# A nanobody against a small, acidic site on Kurthia pyruvate kinase

The site on this target, pyruvate kinase from Kurthia or possibly one domain of it, mixes oily and acidic side chains along a helix and neighbouring strands. A binder has to cover the hydrophobic ones without stranding the carboxylates, which are costly to remove from water. All structures and binding outcomes here were computed, and none was measured in an assay.

Target: MKAIVDRFELCLVVIELEDGTTQDIPRSQCPDEIEVGQAIDIAEDGTITIDEARTQTLQEEIDELADDLFEE

Starting nanobody: QVQLVESVGGLVQPGDSLRLSCAASGPGFDRSLMAWFRQVPGKEREFVSHITLYGRTKYADSVEGRFTISRDSAKRTVYLQMNTLAPEDTAAYYCAAYELERRGGILGVASISWGQGTLVTVSS

Computed backbone of the complex, before any changes:
């Protein structure tokens, strides 16, 4: 299952799924290095891993938006 | 929305350094692009620097190599380290937060918040 880290709330990580819906995950179930904007995979056994390739793609999307916003 | 308060600026000499801070309160800091702008009276506000939520930085040509933007998520604060200041750097400096949102997979800006501005004067 694929998701993007949307924000942190208290001891929860709020994630956005591909269909645009959100779920809450205990922060203790996430890798220590988890950050907002990272792409993650959730395995069938519940294991959460950071998808570095998709995270890179999302960061490039953010970079393009920032370049457009601050271009002039 | 995030609320922004800039540190007190100052009067400095050419060649001096000054560090500005911008403290954020309220929700949205973690999902915001943070930026500094400056405005000389009678001119339009101009871009100085931005930093993404994952730490990528960009600078206006006029300040690159002299200014450094950084953010501290634990303190919810953005900094602008200004080195080798010159009289042309005299301006009101403004912190801005561009809160991002994703709707249906499309990334955009949900809101823009501005600080009240702080004056930096570099004597000539």
């Amino acid at each position: 299952m694929k998701a993007i880290v949307d924000r942190f709330e208290l001891c929860l990580v709020v994630i956005e799924l591909e269909d645009g819906t959100t779920q809450d995950i205990p922060r203790s179930q996430c890798p220590d290095e988890i950050e907002v904007g990272q792409a993650i995979d959730i395995a069938e056994d519940g294991t959460i891993t950071i998808d570095e390739a998709r995270t890179q793609t999302l960061q490039e999307e953010i970079d393009e938006l920032a370049d457009d916003l601050f271009e002039e | 929305q995030v609320q922004l308060v800039e540190s007190v600026g100052g009067l400095v000499q050419p060649g001096d350094s000054l560090r500005l801070s911008c403290a954020a309160s309220g929700p949205g800091f973690d999902r915001s692009l943070m930026a500094w702008f400056r405005q000389v009276p009678g001119k339009e506000r101009e871009f100085v620097s931005h930093i993404t939520l994952y730490g990528r930085t960009k600078y206006a040509d006029s300040v690159e190599g002299r200014f450094t933007i950084s953010r501290d998520s634990a303190k919810r604060t953005v900094y602008l380290q200004m080195n080798t200041l010159a009289p042309e750097d005299t301006a009101a400096y403004y912190c801005a937060a561009y809160e991002l949102e994703r709707r249906g997979g499309i990334l955009g800006v949900a809101s823009i918040s501005w600080g009240q501005g702080t004056l930096v004067t570099v004597s000539s």

Numbering is sequential along each chain, not an antibody scheme. Mutations are always in the nanobody, and the residues it contacts are the target's.

## CDR1 and the helix face

Round 1 combined R31Q, Y54K and L100M. R31 had sat near the like-charged target R7, Y54 had packed on Q59 and I62 and hydrogen-bonded to D63 and the Q59 backbone, and L100 had touched I62. Predicted binding was greatly reduced. No reliable pose emerged, leaving the cause unknown.

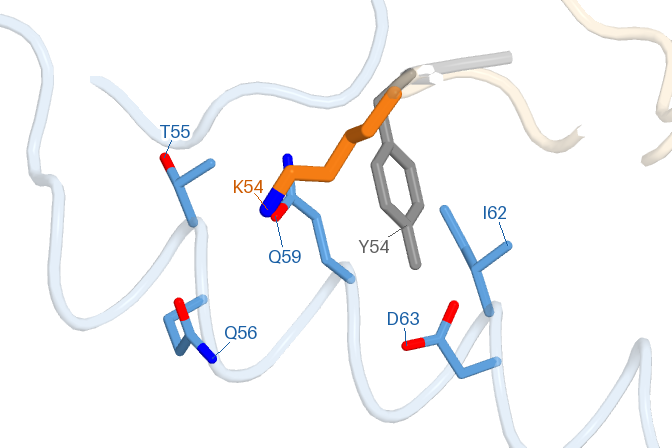
Y54K, laid onto the earlier design's pose near target Q59, I62 and D63, with the old side chain gray, the new one orange and target residues blue. Each close-up shows one of several predicted models, with close polar atoms joined by dashes; the description keeps to bonds found in a majority of the models.

Round 2 made D30Y, L33Y and G105H. D30 had grazed F8 and V36, L33 had rested on A66, and G105 had no steady partner. The variant was predicted to bind far worse. Its placement was uncertain, though tyrosine may be too large for the space over A66.

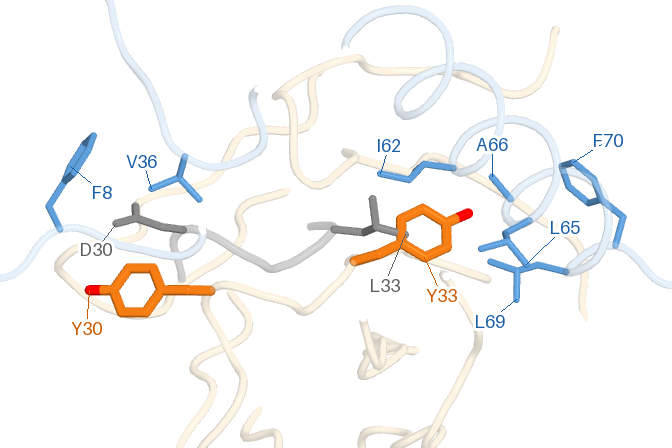
D30Y and L33Y with target F8, V36, I62 and A66.

Round 3 introduced A35F, T52K and R56N. A35 had touched F70, T52 had touched I62, and R56 had formed salt bridges with D63 and D67. This was a poorer predicted binder, again without a dependable pose. Crowding at F70 or a charge beside I62 could have contributed.

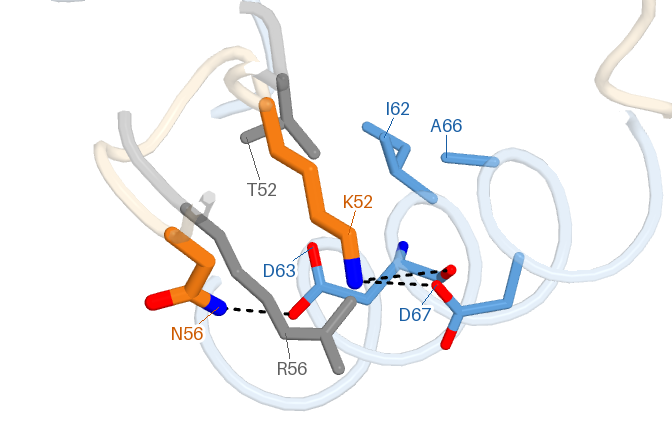
T52K and R56N with target I62, D63, A66 and D67.

Round 4 brought L33I, Y54H and Y98W, at positions contacting A66, the Q59 to D63 stretch, and L69 and F70, respectively. Predicted binding improved, and this became the parent sequence. I33 reached I62 and F70 as well as A66. H54 kept the packing and the D63 hydrogen bond, while W98 still covered L69 and F70. Fuller coverage of the helix's hydrophobic face may explain the shared gain.

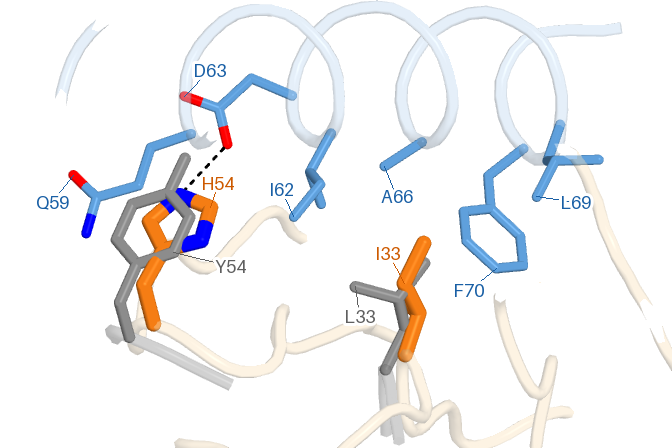
Y54H and L33I with target Q59, I62, D63, A66 and F70.

## CDR2 along the helix

Round 5 paired H50Y with R56E. H50 had packed on A66 and F70, and R56 had paired with D63 and D67. Predicted binding was essentially unchanged, and the parent sequence stayed. Y50 kept the packing and added a hydrogen bond to D67, perhaps offsetting the lost salt bridges and the repulsion between E56 and target D63.

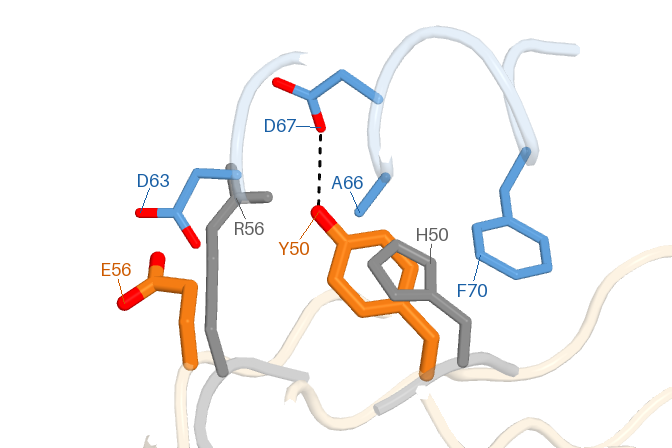
H50Y and R56E with target D63, A66, D67 and F70.

In round 6, H50F and H54N replaced the histidines lying against A66 and F70 and against Q59, I62 and D63. The variant was predicted to bind more weakly. F50 preserved its contacts, but N54 only brushed the helix, making the lost packing and hydrogen bond there the likelier cause.

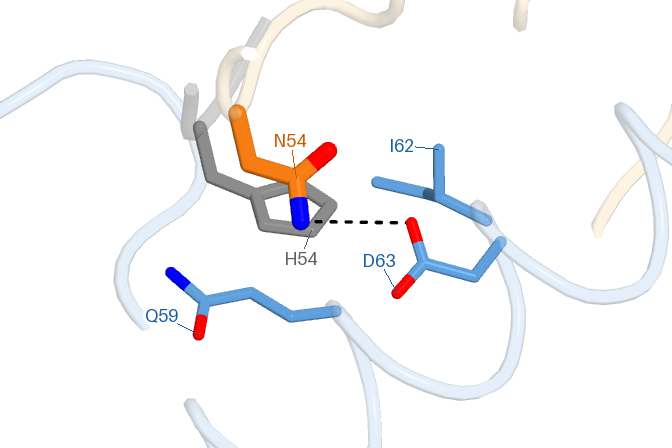
H54N with target Q59, I62 and D63.

Round 7 made H50V, over A66 and F70, and G108Y, where glycine had skimmed L65. Predicted binding stayed about level, so neither was kept. V50 touched only F70, and Y108 found no steady partner. Elsewhere, L100 gained L65, R102 bonded to the L58 backbone, and V109 lost L69, changes that may have balanced out.

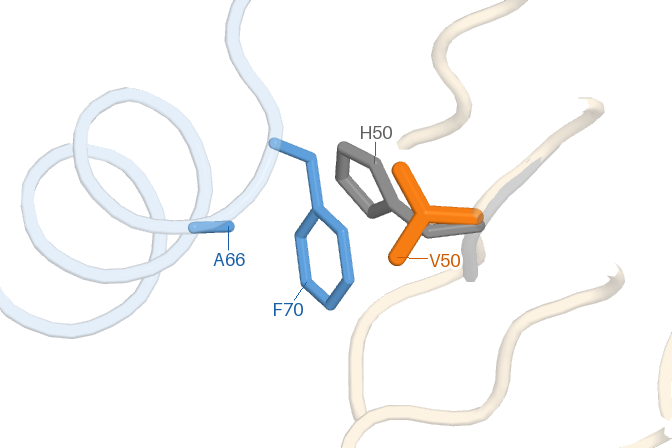
H50V with target A66 and F70.

Round 8 combined P27Q, L53P and E101R. Only L53 had a steady contact, with I62. The result was expected to be a stronger binder and became the parent sequence. The contacts explain little: P53 scarcely reached I62, Q27 and R101 had no steady partners, and R102 gained a hydrogen bond to the L58 backbone. Exchanging an acid for a base may have suited this negatively charged target.

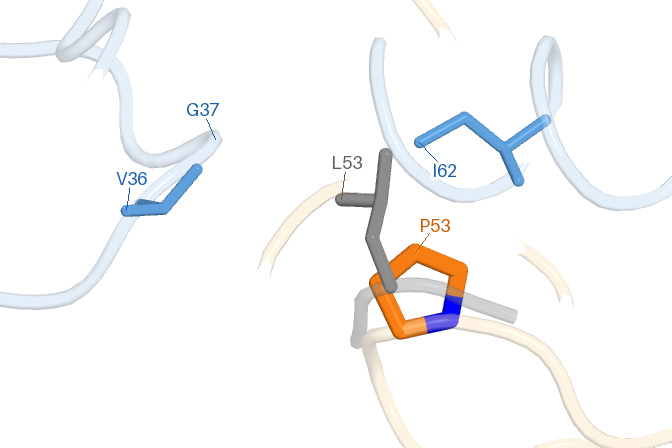
L53P with target V36, G37 and I62.

## CDR3 and its neighbours

Round 9 made I33V, H54R and G105F. I33 had spanned I62, A66 and F70, H54 had lain on Q59 and I62 while bonding to D63, and G105 had grazed E61. Predicted binding fell sharply. Binder R54 formed a salt bridge with D63 and F105 lodged around I4, L17 and E18, but both V33 and binder R54 let go of I62. The new contacts apparently could not compensate for that loss.

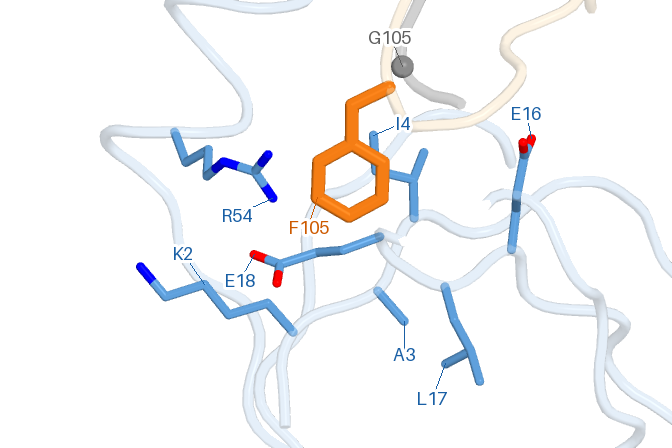
G105F with target K2, A3, I4, L17, E18 and R54.

Round 10 paired D30E with R102L. D30 had packed on V36, while R102 had lain along L58, bonded to its backbone and formed a salt bridge with E61. The variant was predicted to bind far more tightly and became the parent sequence.

E30 now packed on R7. L102 lay against I4, E16 and E18, and its backbone hydrogen-bonded to E16. R31 gained a salt bridge with E16 and R101 gained one with D6, while L107 left E61 and L65. Leucine probably suited I4 and the carbon stems of the glutamates, letting CDR3 settle against the strands, although neither mutation was tried alone.

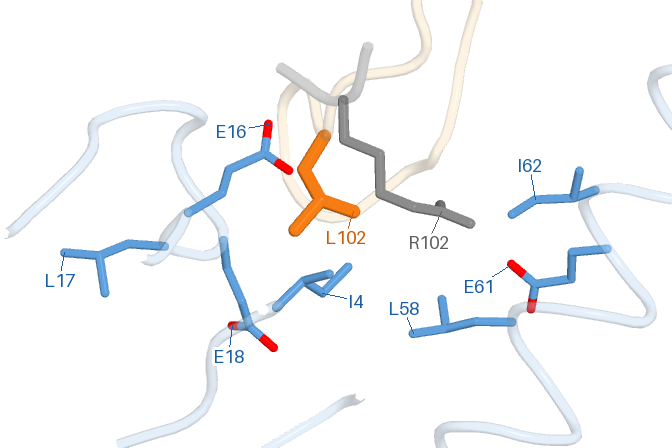
R102L with target I4, E16, E18, L58 and E61.

Round 11 introduced Q27W, R56K and R101N. Q27 had touched R7, R56 had bridged D63 and D67, and R101 had paired with D6 and packed on E16. This was a much poorer predicted binder. W27 still touched R7, but K56 kept only D63, N101 lost D6, and G105 lost a backbone hydrogen bond to E18. Since round 5 had tolerated losing R56, the loosened hold on the strands seems the likelier cause.

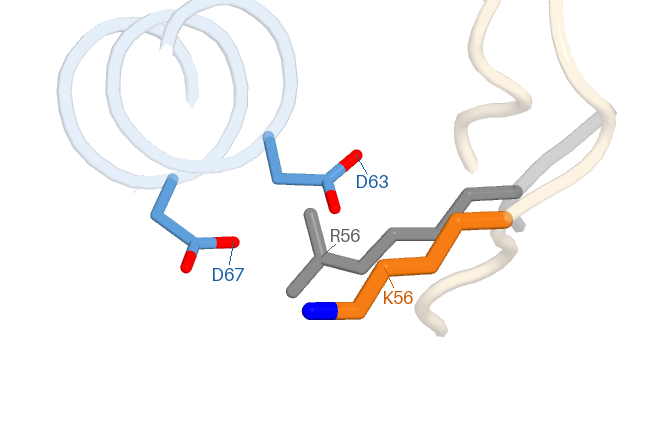
R56K with target D63 and D67.

Round 12 made W98Y, L102Y and S111Y. W98 had covered L69 and F70, L102 had packed on I4, E16 and E18, and S111 had no steady contact. Predicted binding was reduced. Y98 kept its partners and Y111 gained none. Y102 retained I4 and the E16 backbone bond but packed on L58 instead of the glutamates, and G105 lost E18. The ring may have displaced the loop.

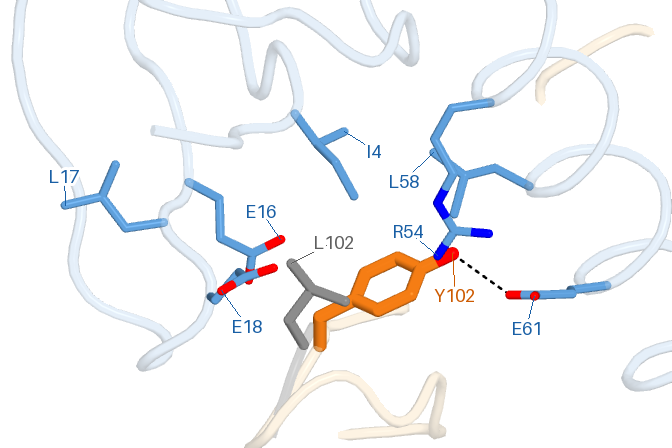
L102Y with target I4, E16, E18 and L58.

## Across the helix and strands

In round 13, E30F and I33P replaced residues touching R7 and the I62, A66 and F70 patch. The variant was expected to be a far weaker binder. F30 moved to V36, and P33 hardly reached the helix. H54 also lost I62 and R56 lost its D63 salt bridge, suggesting that the disturbance spread into CDR2.

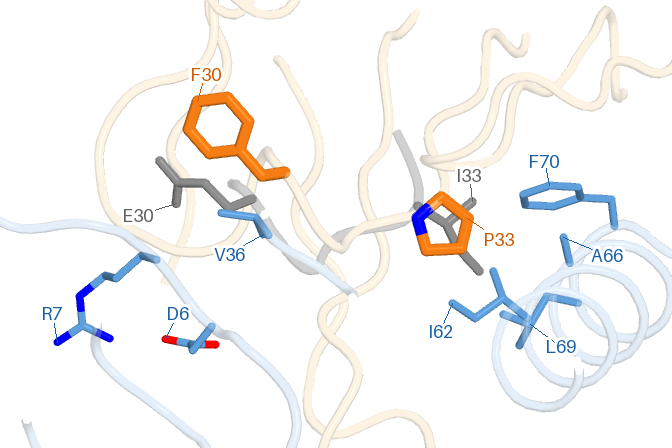
I33P and E30F with target R7, V36, I62, A66 and F70.

Round 14 combined H54Y, at the contact with Q59, I62 and D63, and L102Y, at the contact with I4, E16 and E18. It was predicted to bind much worse. Y54 packed without bonding to D63, Y102 lacked the E16 backbone bond, and the links from R101 to D6 and G105 to E18 disappeared. Polar anchoring seemed to suffer on both helix and strands.

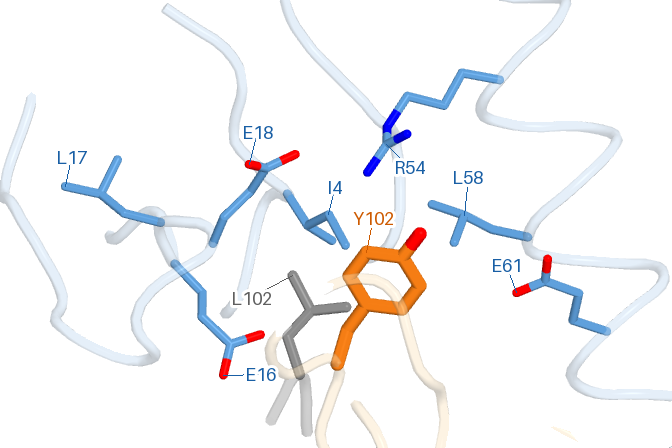
L102Y with target I4, E16, E18 and L58.

Round 15 made R31H, A35I and R56H. R31 had paired with D6 and E16, A35 had touched F70, and R56 had paired with D63 and D67. Predicted binding was strongly reduced. The histidines made hydrogen bonds in place of salt bridges, and K58 lost its salt bridge with D67. Neither I35 nor I33 held F70, so added bulk may have pushed the helix away.

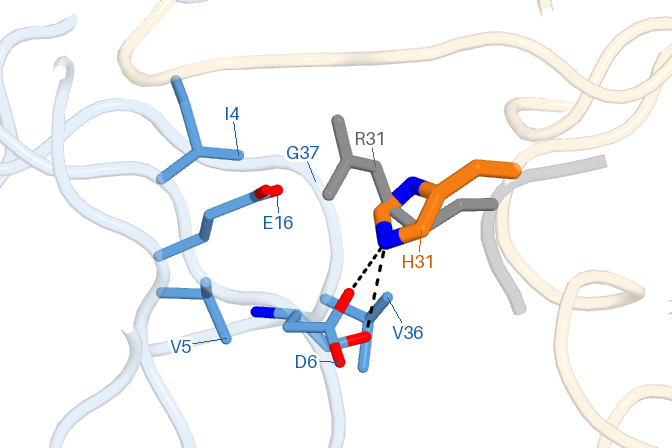
R31H with target D6 and E16.

Round 16 made H54Y and W98Y, restoring the starting residues over Q59, I62 and D63 and over L69 and F70. The variant was predicted to bind more weakly. Y98 kept the same partners, whereas Y54 bonded to the G37 backbone instead of D63. Histidine may fit better here, though tryptophan's larger surface could also have mattered.

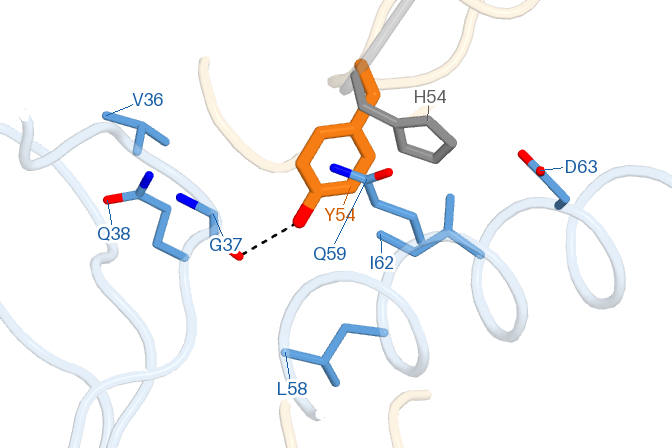
H54Y with target G37, Q59, I62 and D63.

Round 17 introduced E30P, L102G and G104R. E30 had touched R7, L102 had packed on I4, E16 and E18, and G104 had grazed E18. This was a poorer predicted binder. P30 shifted to V36, and R104 took over the E18 backbone bond from G105. G102 kept its E16 bond but no packing, suggesting that backbone bonds alone could not replace leucine.

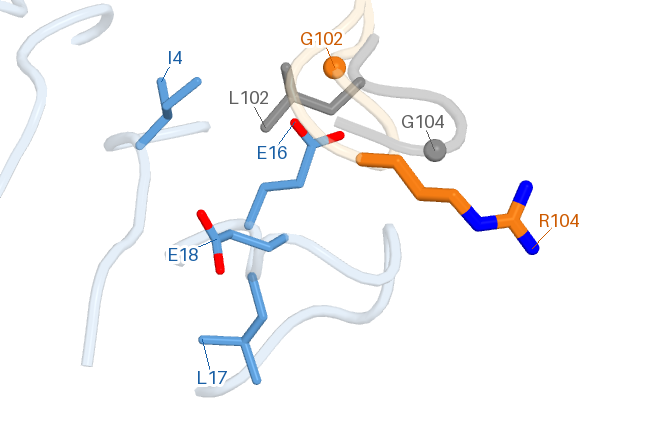
L102G and G104R with target I4, E16 and E18.

## What the target wants

The best design came from round 10 and carried P27Q, D30E, L33I, L53P, Y54H, Y98W, E101R and R102L. It was predicted to bind far better than the starting nanobody, with a confidently modelled interface.

Final nanobody: QVQLVESVGGLVQPGDSLRLSCAASGQGFERSIMAWFRQVPGKEREFVSHITPHGRTKYADSVEGRFTISRDSAKRTVYLQMNTLAPEDTAAYYCAAWELRLRGGILGVASISWGQGTLVTVSS

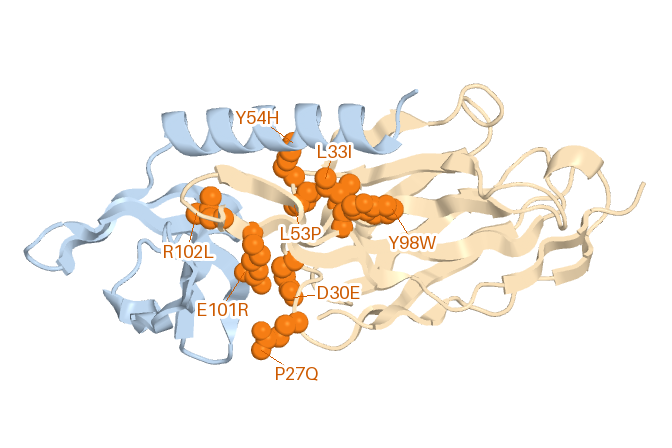
The final complex, with the target pale blue, the binder pale orange and side chains that differ from the start as orange spheres.

The predictions favor close hydrophobic coverage of target I62, A66, L69 and F70, supplied by binder I33, a small A35, framework F37 and F47, W98, L100 and V109. At binder position 54 they favor histidine, which both packed on I62 and hydrogen-bonded to D63. Binder R56 and K58 complemented the helix's acids, although position 56 showed some latitude, as did position 50.

On the strands, they favor a medium aliphatic side chain at binder position 102 against target I4, backbone hydrogen bonds to E16 and E18, and binder arginines at 31 and 101 facing D6 and E16.

They argue against bulk at binder position 35, proline or an aromatic ring at 33, tyrosine or glycine at 102, and trading packing on target I62 for a salt bridge. Because mutations always came in groups, each of these preferences remains an inference.